The target is a STAS domain protein from Euryarchaeota.

Target sequence: MIKSEFKINACLQGSLKIMKIFKDLHDGICLMSISGRIDSNYSDDLERALNKAVNEYSKIIMDLKDTEYISSSGVRVLLAGKKMLREKNGEMILVSLQPVVRDVFEIAGLARLFLIKKTREDALSEMMRRP

Starting binder sequence: QELSIKEIIKLLPKNLPSKYTKKFIKKLKKLGADKITVEELFDEFLDVANGSKDDKLYDGFFKTMAEAFKAAQ

Every structure and effect described here is computed, and none has been confirmed by experiment.

Problem: Consider S52E, in a binder loop. Does it raise, lower, or preserve predicted binding?

Solution: Preserves it. Serine and glutamate alike only graze the target's R76, so the added charge finds no close partner. The starting design remains the running best.

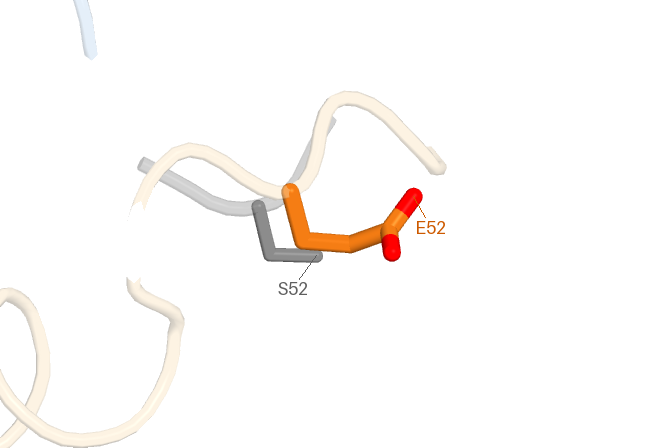
S52E, with no target residue near enough to draw; close-ups show the old side chain in gray, the new in orange and target residues in blue. Here and below, any dashes link polar atoms that lie close in one sampled model; only those that persist from model to model count as bonds in the text.

Problem: How would you describe the impact of F62N, in the binder's fourth helix, on predicted binding?

Solution: Negative, most likely. F62 rests against the target's S72, V75, L79 and L110, a largely hydrophobic patch. Small, polar asparagine probably covers it poorly, and the design has no reliable pose. F62 stays.

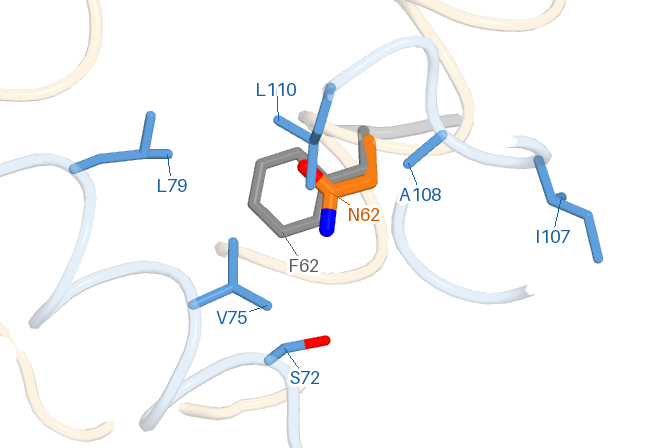
F62N with target residues S72, V75, L79 and L110.

Problem: Does E39K, in the binder's third helix, favour binding or disfavour it?

Solution: Disfavours it, by prediction. E39 forms salt bridges with the target's K82 and R86. Lysine gives these up and puts a positive charge beside R86, which probably repels it. The binder's L46 also loses its packing, and the mutation is dropped.

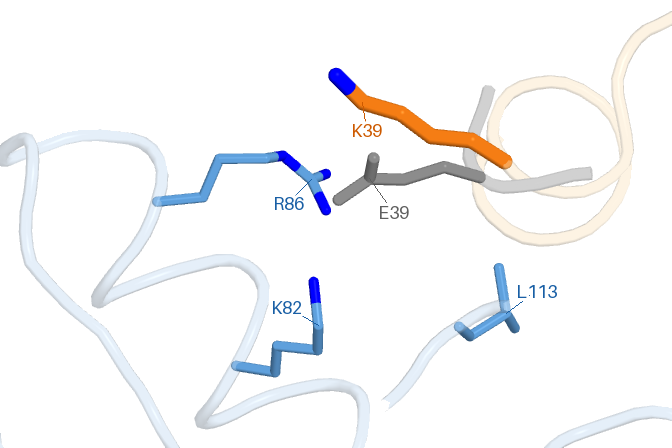
E39K with target residues K82, R86 and L113.

Problem: Is E39G harmful or helpful to predicted binding?

Solution: Harmful, apparently, and the binder cannot be placed with confidence. Glycine brings no opposing charge, so losing the acid may be costly in itself, though glycine can also loosen a helix. E39 stays.

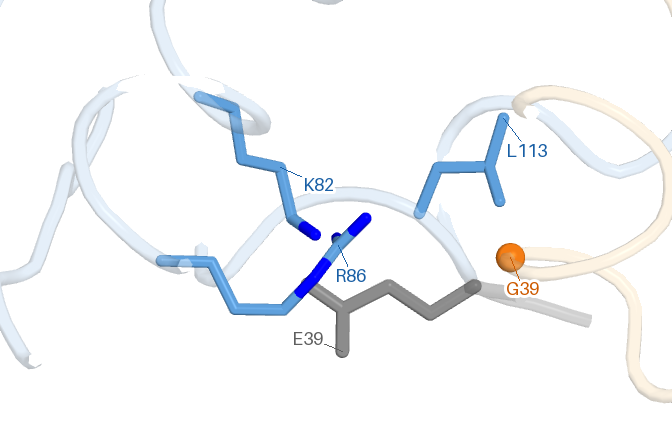
E39G with target residues K82, R86 and L113.

Problem: Does F62I bring about stronger predicted binding than that of the running best?

Solution: No; the two are about level. Of the ring's target partners, isoleucine keeps only S72. Other contacts shift, with the binder's F42 reaching the target's L110 and the binder's K53 pairing with the target's E47, which may compensate. The mutation is not carried forward.

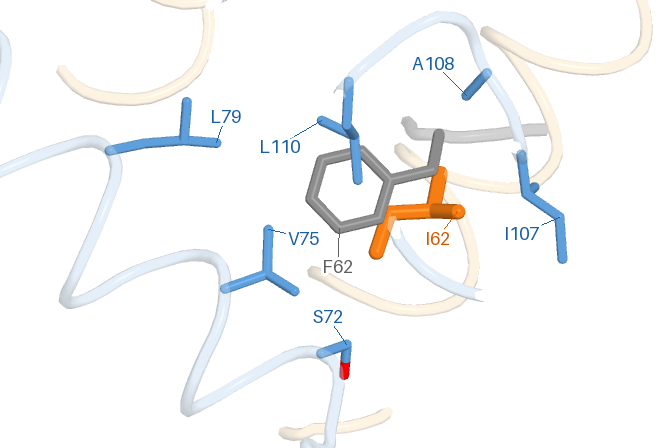
F62I with target residues S72, V75, L79 and L110.

Problem: Consider F42P, in the binder's third helix. Does it raise, lower, or preserve predicted binding?

Solution: Lowers it sharply. F42 packs against the target's L79, and with proline no dependable pose emerges. Proline removes the ring and lacks the backbone NH that a helix needs, so either loss could be responsible. F42 stays.

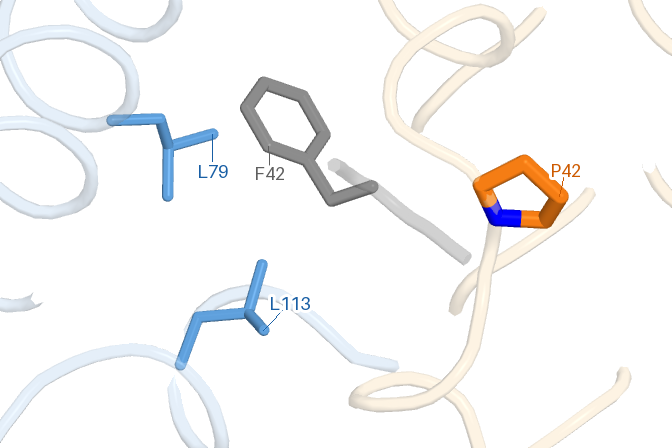
F42P laid onto the earlier design's pose, with target residues L79 and L113.

Problem: How would you describe the impact of D59E, in the binder's fourth helix, on predicted binding?

Solution: Negligible, most likely. D59 hydrogen-bonds to the target's S72, which the longer glutamate only brushes. With the negative charge retained, that bond seems dispensable. The running best is unchanged.

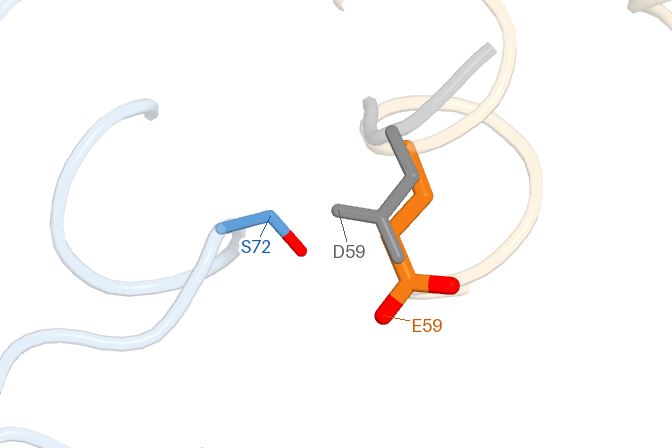
D59E with target residue S72.

Problem: Does L46F, in the binder's third helix, favour binding or disfavour it?

Solution: Neither, the prediction suggests. Leucine lies against the target's R76 and A80, and phenylalanine against L79 and A80. This looks like an even trade of hydrophobic contact, and L46 stays.

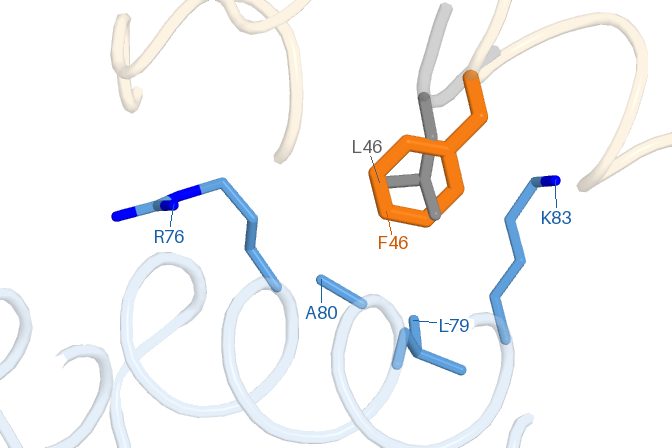
L46F with target residues R76, L79 and A80.

Problem: Is F69D, in the binder's fourth helix, harmful or helpful to predicted binding?

Solution: Neither, apparently. The ring packs against the target's A108 and R112, whereas aspartate forms a salt bridge with R112. The charge pair may simply make up for the lost packing. F69 stays.

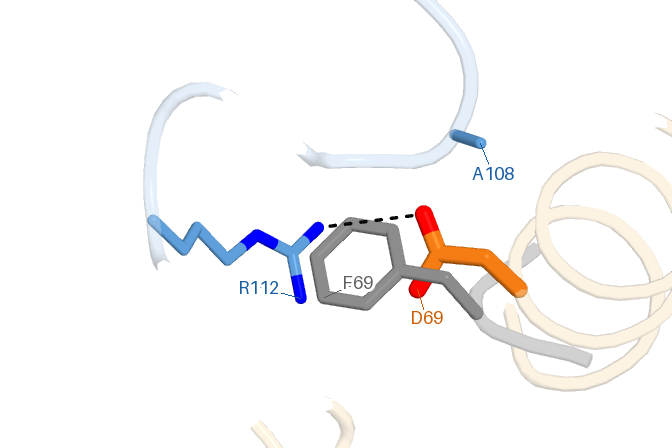
F69D with target residues A108 and R112.

Problem: Does V38E, in the binder's third helix, bring about stronger predicted binding than that of the running best?

Solution: Yes, much stronger. Valine packs against the target's L113, while glutamate has the length and charge to form a salt bridge with R112. Elsewhere, the binder's F42, D55 and Y58 gain contacts with the target's R76, S71 and S73 respectively, so better seating overall may contribute. The V38E design becomes the running best.

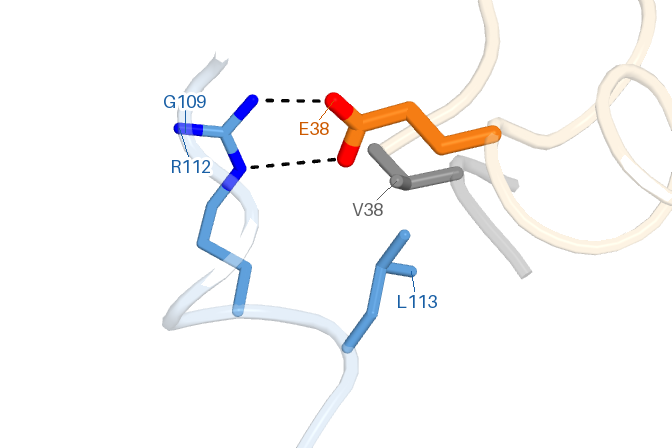
V38E with target residues R112 and L113.

Problem: Consider F62L. Does it raise, lower, or preserve predicted binding?

Solution: Lowers it greatly. Leucine keeps the target's S72 and L110 and adds A108, but leaves V75 and L79. The binder's F42 and D55 also lose their new contacts. Isoleucine was tolerated in the starting design despite covering less of the patch, so these contacts do not fully explain the drop. F62 stays.

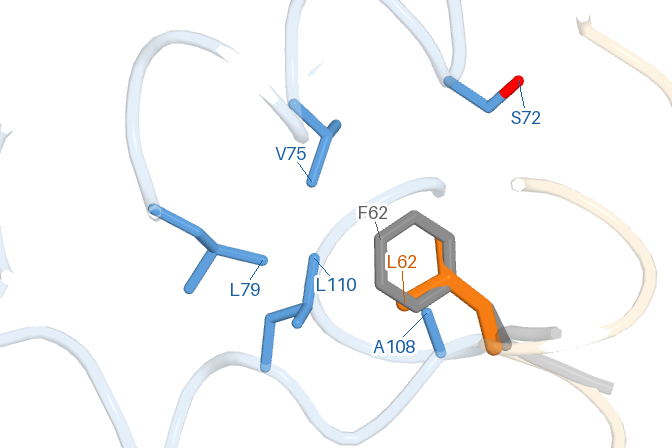
F62L with target residues S72, V75, L79, A108 and L110.

Problem: How would you describe the impact of A66L, in the binder's fourth helix, on predicted binding?

Solution: Negligible, most likely. In the running best, alanine just skims the target's I107 and A108. Leucine packs against A108, but the extra bulk seems to add little, and it is not kept.

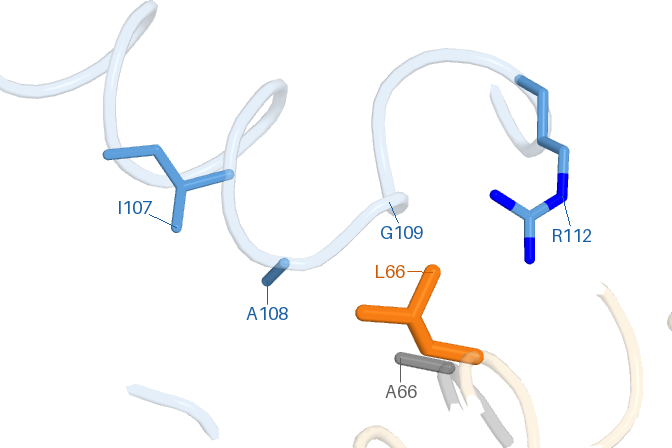
A66L with target residues I107 and A108.

Problem: Does K53L, in a binder loop, favour binding or disfavour it?

Solution: Strongly disfavours it, by prediction. Lysine lies against the target's D44 and forms a salt bridge with it. Leucine keeps the touch without the charge, which suggests that the pairing is what matters. The binder's D55 also loses its hydrogen bond to the target's S71. K53 stays.

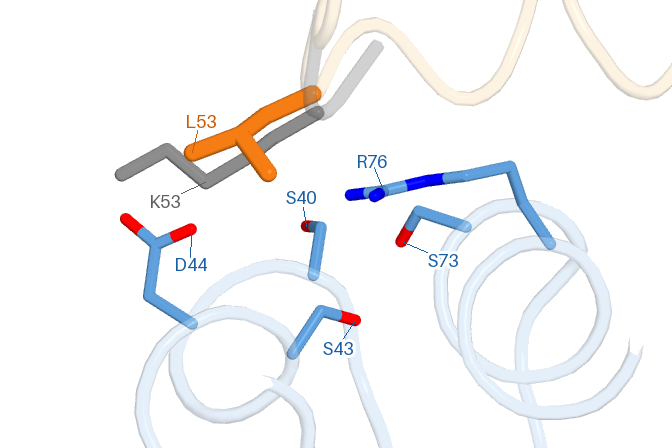
K53L with target residues D44, S73 and R76.

Problem: Is D59Q harmful or helpful to predicted binding?

Solution: Harmful, apparently. Like glutamate before it, glutamine gives up the hydrogen bond to the target's S72, but it is also neutral. The negative charge may therefore matter more than the bond, although the two mutations were made in different designs. D59 stays.

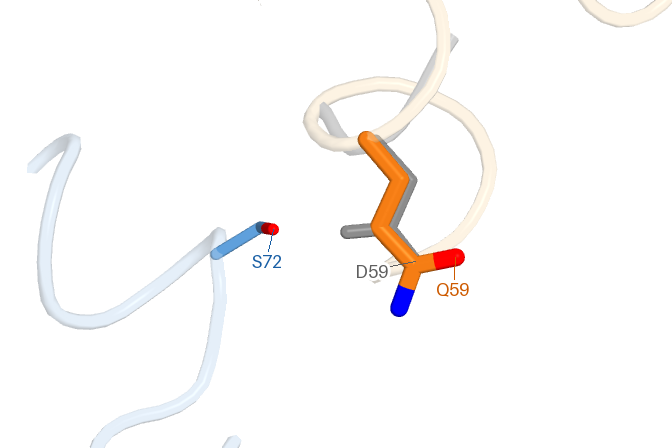
D59Q with target residue S72.

Problem: Does E39P bring about stronger predicted binding than that of the running best?

Solution: No, it weakens. Proline touches the target's L113 but forfeits the salt bridges with K82 and R86. Lysine, glycine and proline all remove the acid and all do worse, which points to a need for negative charge. E39 stays.

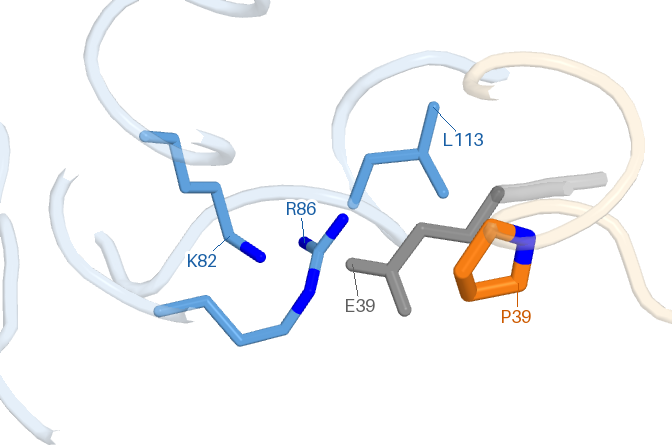
E39P with target residues K82, R86 and L113.

Problem: Consider Y58W, in the binder's fourth helix. Does it raise, lower, or preserve predicted binding?

Solution: Raises it greatly. Tryptophan meets the same target residues as tyrosine, S72, S73 and R76, but its broader ring probably covers them better, and aromatic faces pair well with arginine. The backbone of the binder's S52 now hydrogen-bonds to the target's R76, and the binder's F42 reaches the target's A80. The design with V38E+Y58W becomes the running best.

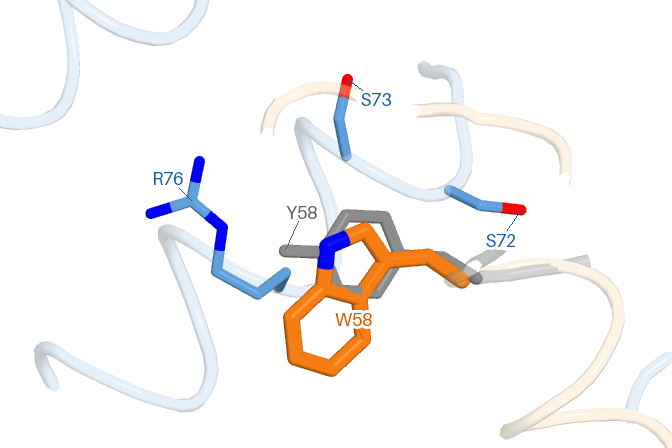
Y58W with target residues S72, S73 and R76.

Problem: How would you describe the impact of F42W on predicted binding?

Solution: Strongly negative, most likely. Phenylalanine sits against the target's R76, L79 and A80. Tryptophan keeps L79 but lies toward L110 and L113, while the binder's F62 loses the target's L79 and the binder's E38 loses the target's L113. The larger ring seems to crowd its neighbours, and F42 stays.

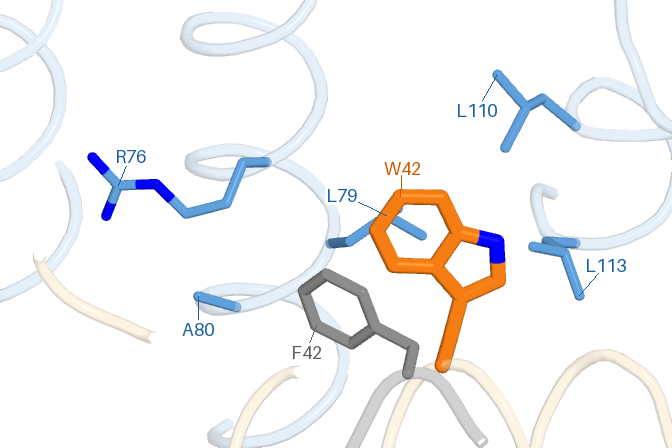
F42W with target residues R76, L79, A80, L110 and L113.

Problem: Does D43M, in the binder's third helix, favour binding or disfavour it?

Solution: Disfavours it, by prediction. Methionine preserves the packing against the target's K83 but cannot replace aspartate's salt bridge with R86. The binder's L46 also slips off the target's A80. This basic patch appears to prefer an acid, and D43 stays.

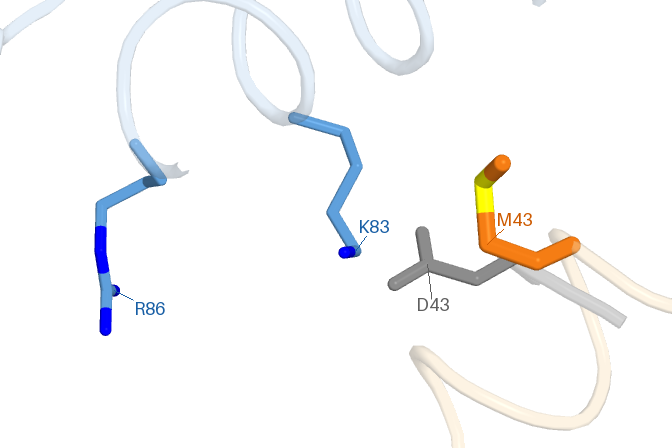
D43M with target residues K83 and R86.

Problem: Is W58L harmful or helpful to predicted binding?

Solution: Very harmful, apparently. Leucine still touches the target's S72, S73 and R76, but the contacts that the binder's S52 and F42 gained with tryptophan disappear, as does the packing of its E38. A broad aromatic surface seems to matter here beyond hydrophobicity alone. W58 stays.

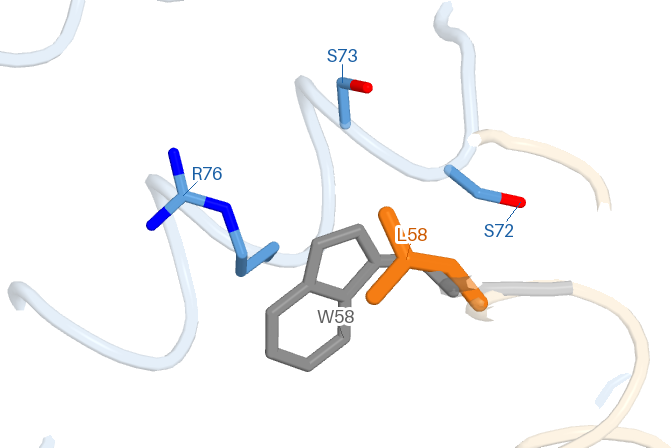
W58L with target residues S72, S73 and R76.

The best design overall carries V38E+Y58W. It has a confidently modelled interface and is predicted to bind far better than the starting design.

Final binder sequence: QELSIKEIIKLLPKNLPSKYTKKFIKKLKKLGADKITEEELFDEFLDVANGSKDDKLWDGFFKTMAEAFKAAQ

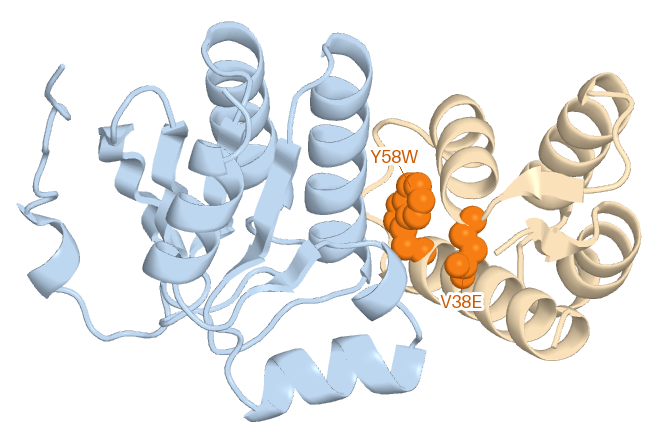
The final complex, with the target in pale blue, the binder in pale orange and the side chains that differ from the start as orange spheres.

What does this target want from a binder? The predictions favour hydrophobic packing flanked by matched charges. On the binder's third helix, they favour acids: E38 facing the target's R112, E39 facing K82 and R86, and D43 facing R86. In the binder's loop, they favour a positive K53 opposite the target's D44.

For packing, they favour tryptophan at binder position 58, over the target's S72, S73 and R76, and phenylalanine at binder positions 42 and 62, around the target's L79. The binder's D55 and D59 hydrogen-bond to the target's serines, and position 59 appears to prefer an acid. Binder positions 46, 52, 66 and 69 each tolerate the one replacement tried, without predicted gain.

The predictions argue against removing the charge at binder positions 39, 43, 53 and 59, and against tryptophan or proline at 42, leucine at 58, and asparagine or leucine at 62. Size has to suit the site: the tryptophan that improves predicted binding at 58 greatly weakens it at 42.